The target was a GNAT-family N-acetylglutamate synthase from Alphaproteobacteria: MIRRAKAGDAVALARCIDDAYAPYRSRIADLPAVSEGIDKDIEDHLVFVAVLDDRILGGLVLVEKDGFALLANVAVDPRASGRGVGRGLIEHAEAACRQLRIDEMRLTTHVAMPENVRLYERLGWQRTGTFGNKMHMARTLPPSPTPAPNRAKGD

The starting antibody Fv, with each chain numbered sequentially, was: VH: QVQLQQSGPRLVRPSQTLSLTCAISGDSISGGSYIWSWIRQSPSRGLEWLGRTRYVDLWNNKYAVSVESRITVNPDTSRNQFTLQLNSVTPEDTALYYCARPGSEIRDRYVLGYWGQGTLVTVSS VL: QSALTQPASVSGSPGQSITISCTGTSSNVGGGKRVHWYQQHPDKAPKVLLYEASKRPSGVSSRFSGSKSGNTASLTISGLQAEDQADYHCQSVDDKLNTVFGGGTKLTVL

Every structure and outcome here was predicted by computation, and none was measured in an assay.

The first candidate changed D to L at position 57 of the heavy chain. Predicted binding was far weaker than for the starting design, which served as the template, the best design so far. In CDR-H2, heavy D57 had rested against target R4 and formed a hydrogen bond with target H92. Leucine offers neither a negative charge nor a side-chain hydrogen bond, so it probably suited these neighbours poorly, although its own contacts could not be modelled reliably.

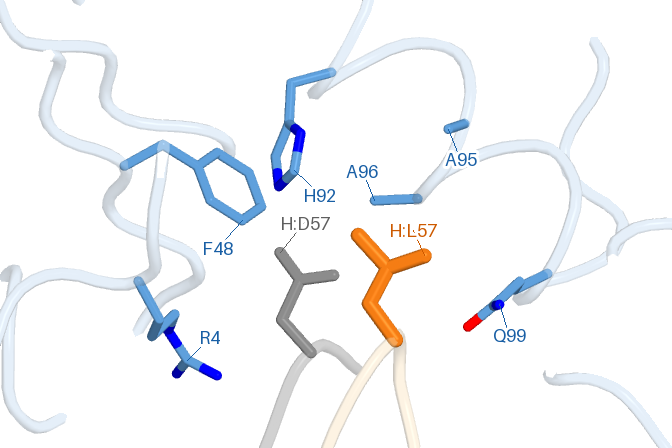
The mutation D to L at heavy position 57, with the old side chain in gray, the new one in orange, and target R4, F48, H92, A95, A96 and Q99 in blue. Each close-up shows one of several predicted models, with close polar atoms joined by dashes; the text follows the consensus of the predictions, so the two can differ.

Changing Y to V at heavy position 34 made predicted binding weaker. This CDR-H1 tyrosine had lain against R101 in a target loop. Valine's short, branched side chain may have fitted that spot less well, but the candidate gave no dependable bound structure to check this against.

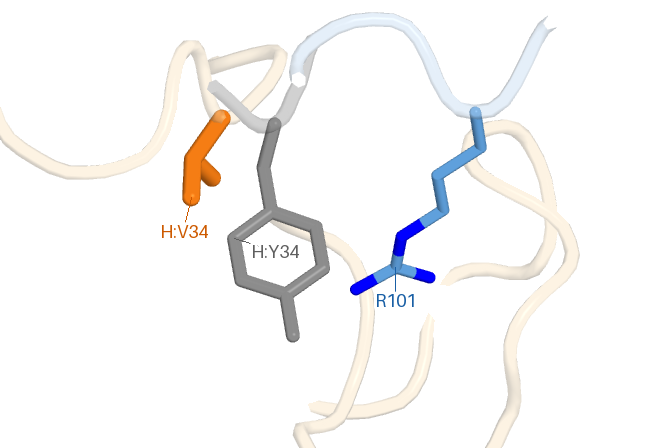
The mutation Y to V at heavy position 34, shown with target R101.

The next candidate paired two heavy-chain mutations, D to N at position 57 and N to Y at position 60, and its predicted binding was much weaker. Both original residues had met target R4, heavy D57 by packing and heavy N60 through a hydrogen bond. Removing a charge and adding a bulky ring could each have disturbed that arrangement. With the binding geometry uncertain, this candidate alone could not separate their effects.

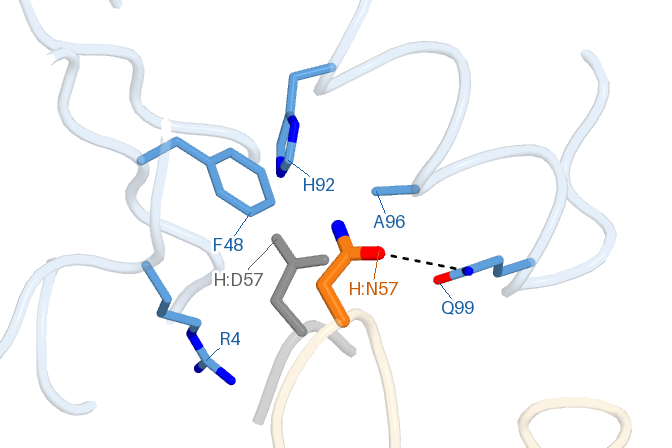
The mutation D to N at heavy position 57, shown with target R4, F48, H92, A96 and Q99.

Weaker predicted binding followed the mutation of L to V at heavy position 58. The leucine had leaned on target R4, and where the valine settled was unclear. Being shorter, it may have given up some packing that mattered in this template.

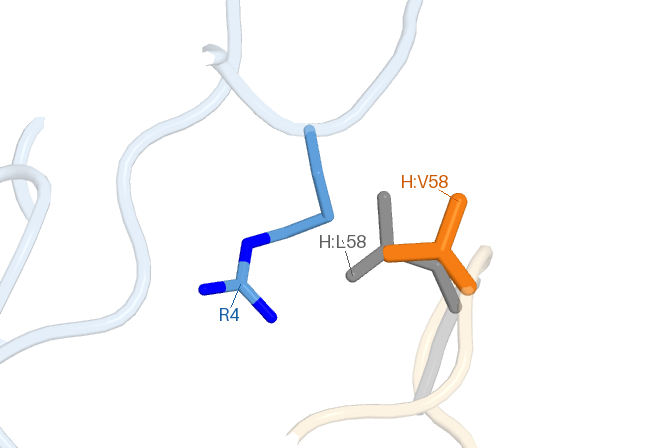
The mutation L to V at heavy position 58, shown with target R4.

With V to A at heavy position 56, predicted binding became far weaker. The valine had made a backbone hydrogen bond to target R4 while nestling against target L46, on a strand, and L100, on a helix. Alanine has the same backbone groups, so reduced cover of the two hydrophobic leucines seemed the likelier cause, though the new complex was too uncertain to confirm it.

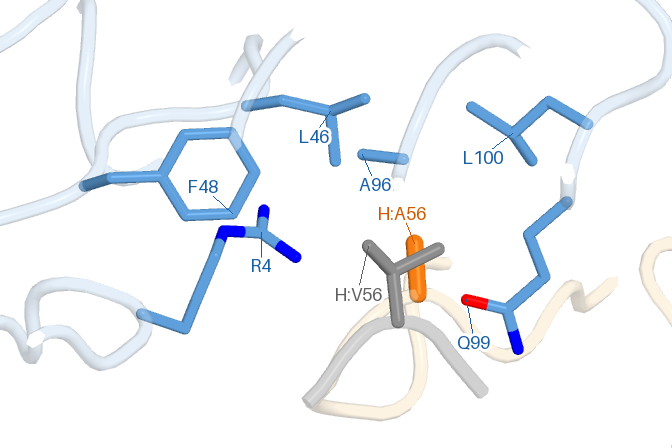
The mutation V to A at heavy position 56, shown with target R4, L46, F48, A96, Q99 and L100.

Tried alone, D to N at heavy position 57 left predicted binding much weaker. No trustworthy structure showed what became of the contacts with target R4 and H92. Asparagine is close to aspartate in size and can still form hydrogen bonds, which suggested that the negative charge near target R4 was what mattered. This mutation was thus enough for a large loss without any change at heavy position 60.

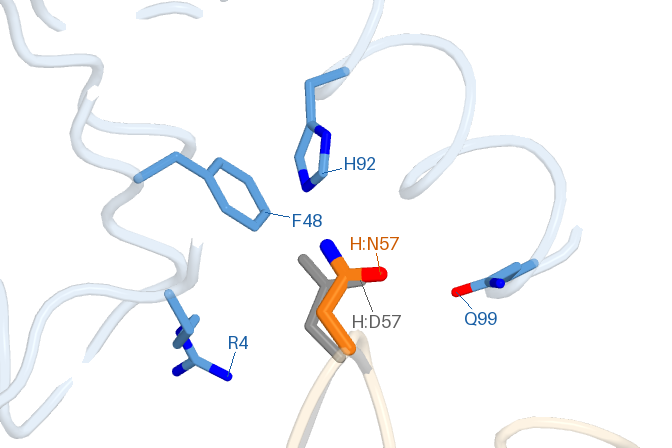
The mutation D to N at heavy position 57, shown with target R4, F48, H92 and Q99.

Another candidate carried L to D at heavy position 58 and was predicted to bind more weakly. An acid might be expected to attract target R4, but the short aspartate may have been unable to replace leucine's packing on that residue. Its placement remained unresolved, and the starting design was still the template.

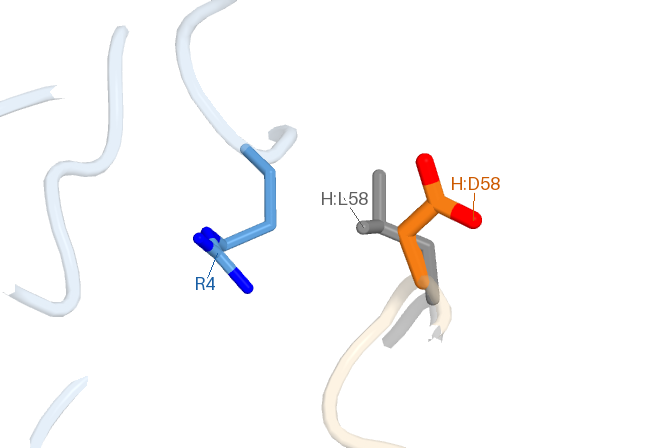
The mutation L to D at heavy position 58, shown with target R4.

Mutating R to F at heavy position 54 made predicted binding far stronger. The arginine had formed a salt bridge with target E64 and touched target L100. Phenylalanine kept only the L100 contact, and heavy R109 also lost its packing against target I102. A plausible reading is that a nonpolar ring suited the leucine surface better than a charged group did, while the salt bridge was dispensable because heavy R109 already paired with target E64. This candidate became the template.

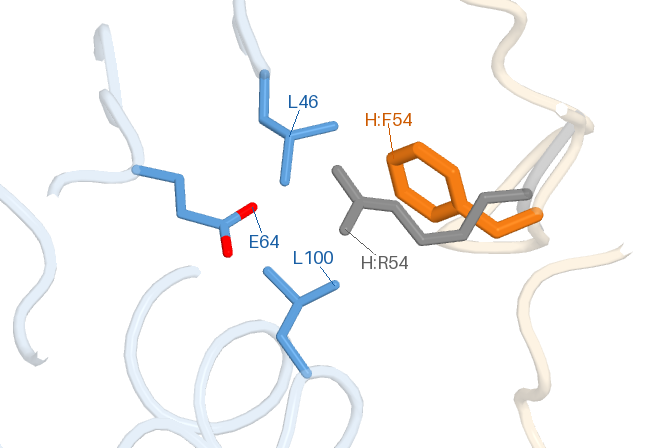
The mutation R to F at heavy position 54, shown with target L46, E64 and L100.

On that template, L to E at heavy position 58 left predicted binding about the same. Glutamate lay against target R4 as leucine had, with no salt bridge appearing. Its greater reach than valine or aspartate may have preserved the packing, but those had been tried on a different template, so the comparison was loose. The mutation was not kept.

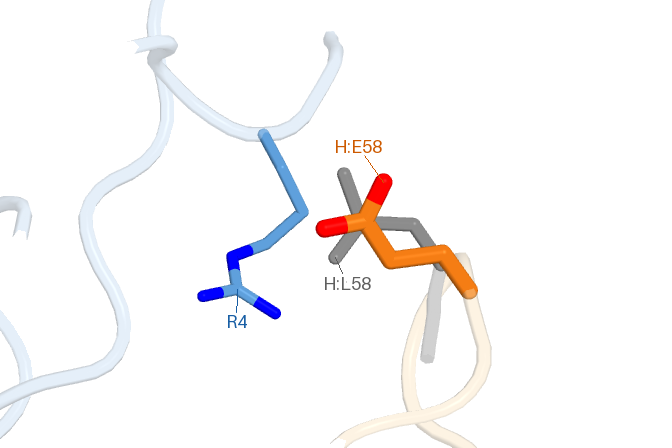
The mutation L to E at heavy position 58, shown with target R4.

Predicted binding grew stronger with Y to P at heavy position 34. In this template the tyrosine only grazed target R101, whereas proline sat against both target L100 and R101. In CDR-H3, heavy G103 gained a backbone hydrogen bond to target R101, although heavy R101 and R107 also brought their positive charges near that arginine. The compact, rigid proline may have allowed a closer fit that outweighed the repulsion. It joined heavy F54 in the template.

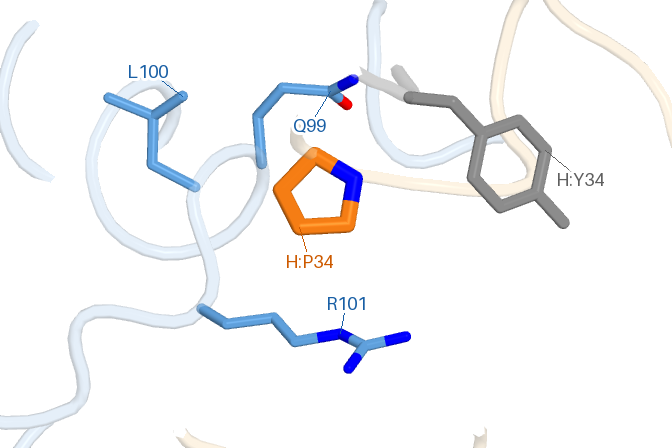
The mutation Y to P at heavy position 34, shown with target Q99, L100 and R101.

A candidate combining N to G at heavy position 60 with L to K at light position 97 showed essentially unchanged predicted binding. Glycine gave up the hydrogen bond to target R4. The lysine, in CDR-L3, kept leucine's contact with target E64 and added a hydrogen bond to the backbone of target K65 and a salt bridge with target D66. The antibody also shifted, gaining backbone hydrogen bonds from heavy Y55 to target Q99 and from heavy V56 to target R4, while losing the packing of heavy F54 on target L100 and heavy D57 on target H92. Gains and losses may have cancelled, and neither mutation was carried forward.

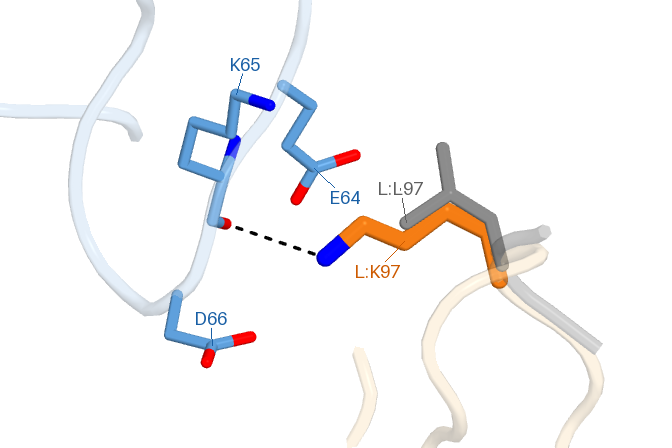
The mutation L to K at light position 97, shown with target E64, K65 and D66.

By itself, L to K at light position 97 also made no appreciable difference to predicted binding. Lysine again retained the contact with target E64, bonded to the backbone of target K65 and paired with target D66. The added contacts did not explain the flat result, though exposed charge pairs often repay little more than the cost of displacing water. The template kept its leucine.

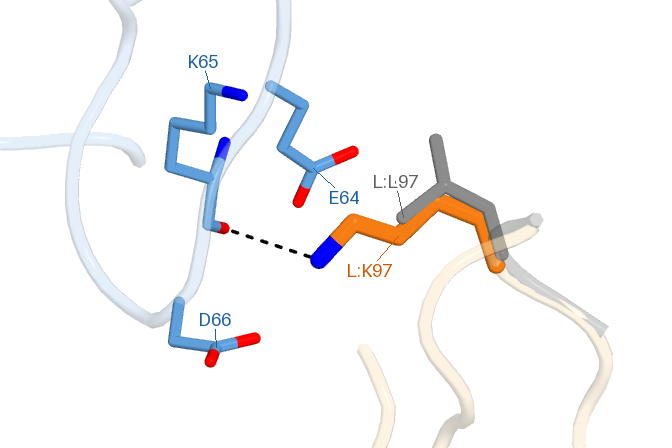
The mutation L to K at light position 97, drawn beside target E64, K65 and D66.

Together, P to G at heavy position 34 and D to N at heavy position 57 gave far weaker predicted binding. Glycine had no lasting contact to replace proline's hold on target L100 and R101, and light K33 lost a salt bridge with target D66. New contacts elsewhere, such as heavy V56 against target A96, apparently did not compensate. Asparagine preserved aspartate's packing on target R4 and H92 and its hydrogen bond to H92, so any harm it did plausibly came from the missing charge. The loss could not be divided between the mutations, and both were dropped.

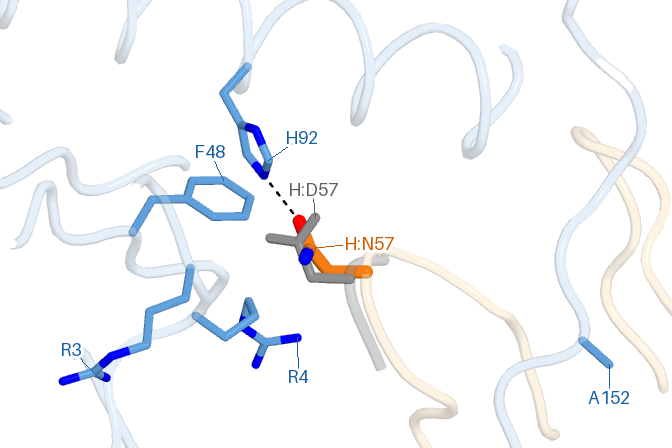
The mutation D to N at heavy position 57, shown with target R3, R4, F48, H92 and A152.

When L to V at heavy position 58 accompanied Y to F at heavy position 110, predicted binding was stronger. Valine only brushed target R4, where leucine had packed. Phenylalanine, lacking tyrosine's hydroxyl, lost the hydrogen bond and packing with target E64 and made only faint contact with target K65 and D66. The antibody moved, giving heavy V56 a backbone hydrogen bond to target R4 and returning heavy R109 to target I102. In exchange, heavy R109 lost a hydrogen bond to the backbone of target L100, light K33 parted from target D66, and heavy D108 approached that same acid. The contacts gave no clear explanation, although the new seating may have fitted better overall. Valine had weakened predicted binding on an earlier template and phenylalanine was never tried alone, so neither could take the credit. Both were kept.

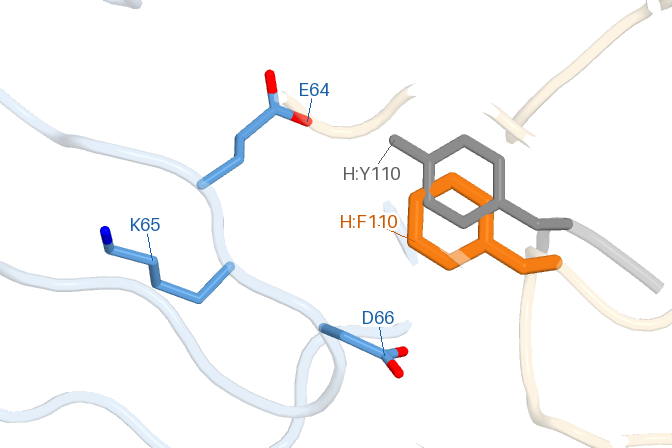
The mutation Y to F at heavy position 110, shown with target E64, K65 and D66.

That candidate was the best overall, with far stronger predicted binding than the start and a confidently modelled interface. It carried heavy P34, F54, V58 and F110 with an unchanged light chain: VH: QVQLQQSGPRLVRPSQTLSLTCAISGDSISGGSPIWSWIRQSPSRGLEWLGRTFYVDVWNNKYAVSVESRITVNPDTSRNQFTLQLNSVTPEDTALYYCARPGSEIRDRFVLGYWGQGTLVTVSS VL: QSALTQPASVSGSPGQSITISCTGTSSNVGGGKRVHWYQQHPDKAPKVLLYEASKRPSGVSSRFSGSKSGNTASLTISGLQAEDQADYHCQSVDDKLNTVFGGGTKLTVL

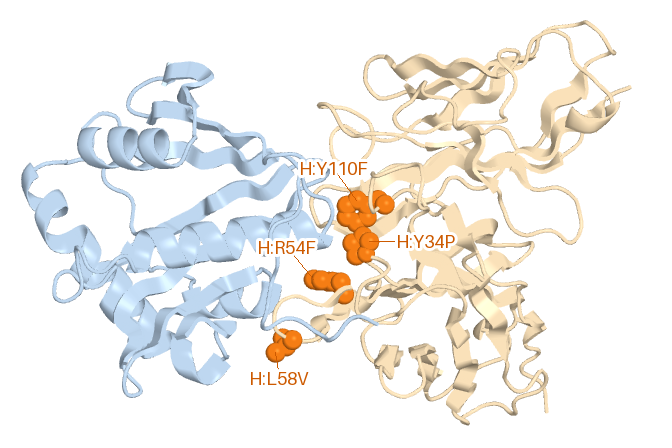
The whole final complex, with the target in pale blue, the antibody in pale orange and the side chains that differ from the start as orange spheres.

For this target, the predictions favored nonpolar cover around target L100: phenylalanine at heavy 54, proline at heavy 34, and valine at heavy 56, which also reached target L46 and F48. Beside target R4 and H92 they favored aspartate at heavy 57, with heavy N60 supplying a hydrogen bond to R4. The best design also met target E64, D103 and D66 with heavy R109, heavy R107 and light R34 respectively, though these arginines were never varied. Valine at heavy 58 and phenylalanine at heavy 110 were supported only as a pair. The predictions argued against removing the charge at heavy 57, shrinking heavy 56, or placing valine at heavy 34 or aspartate at heavy 58, and they did not reward an extra salt bridge from light 97.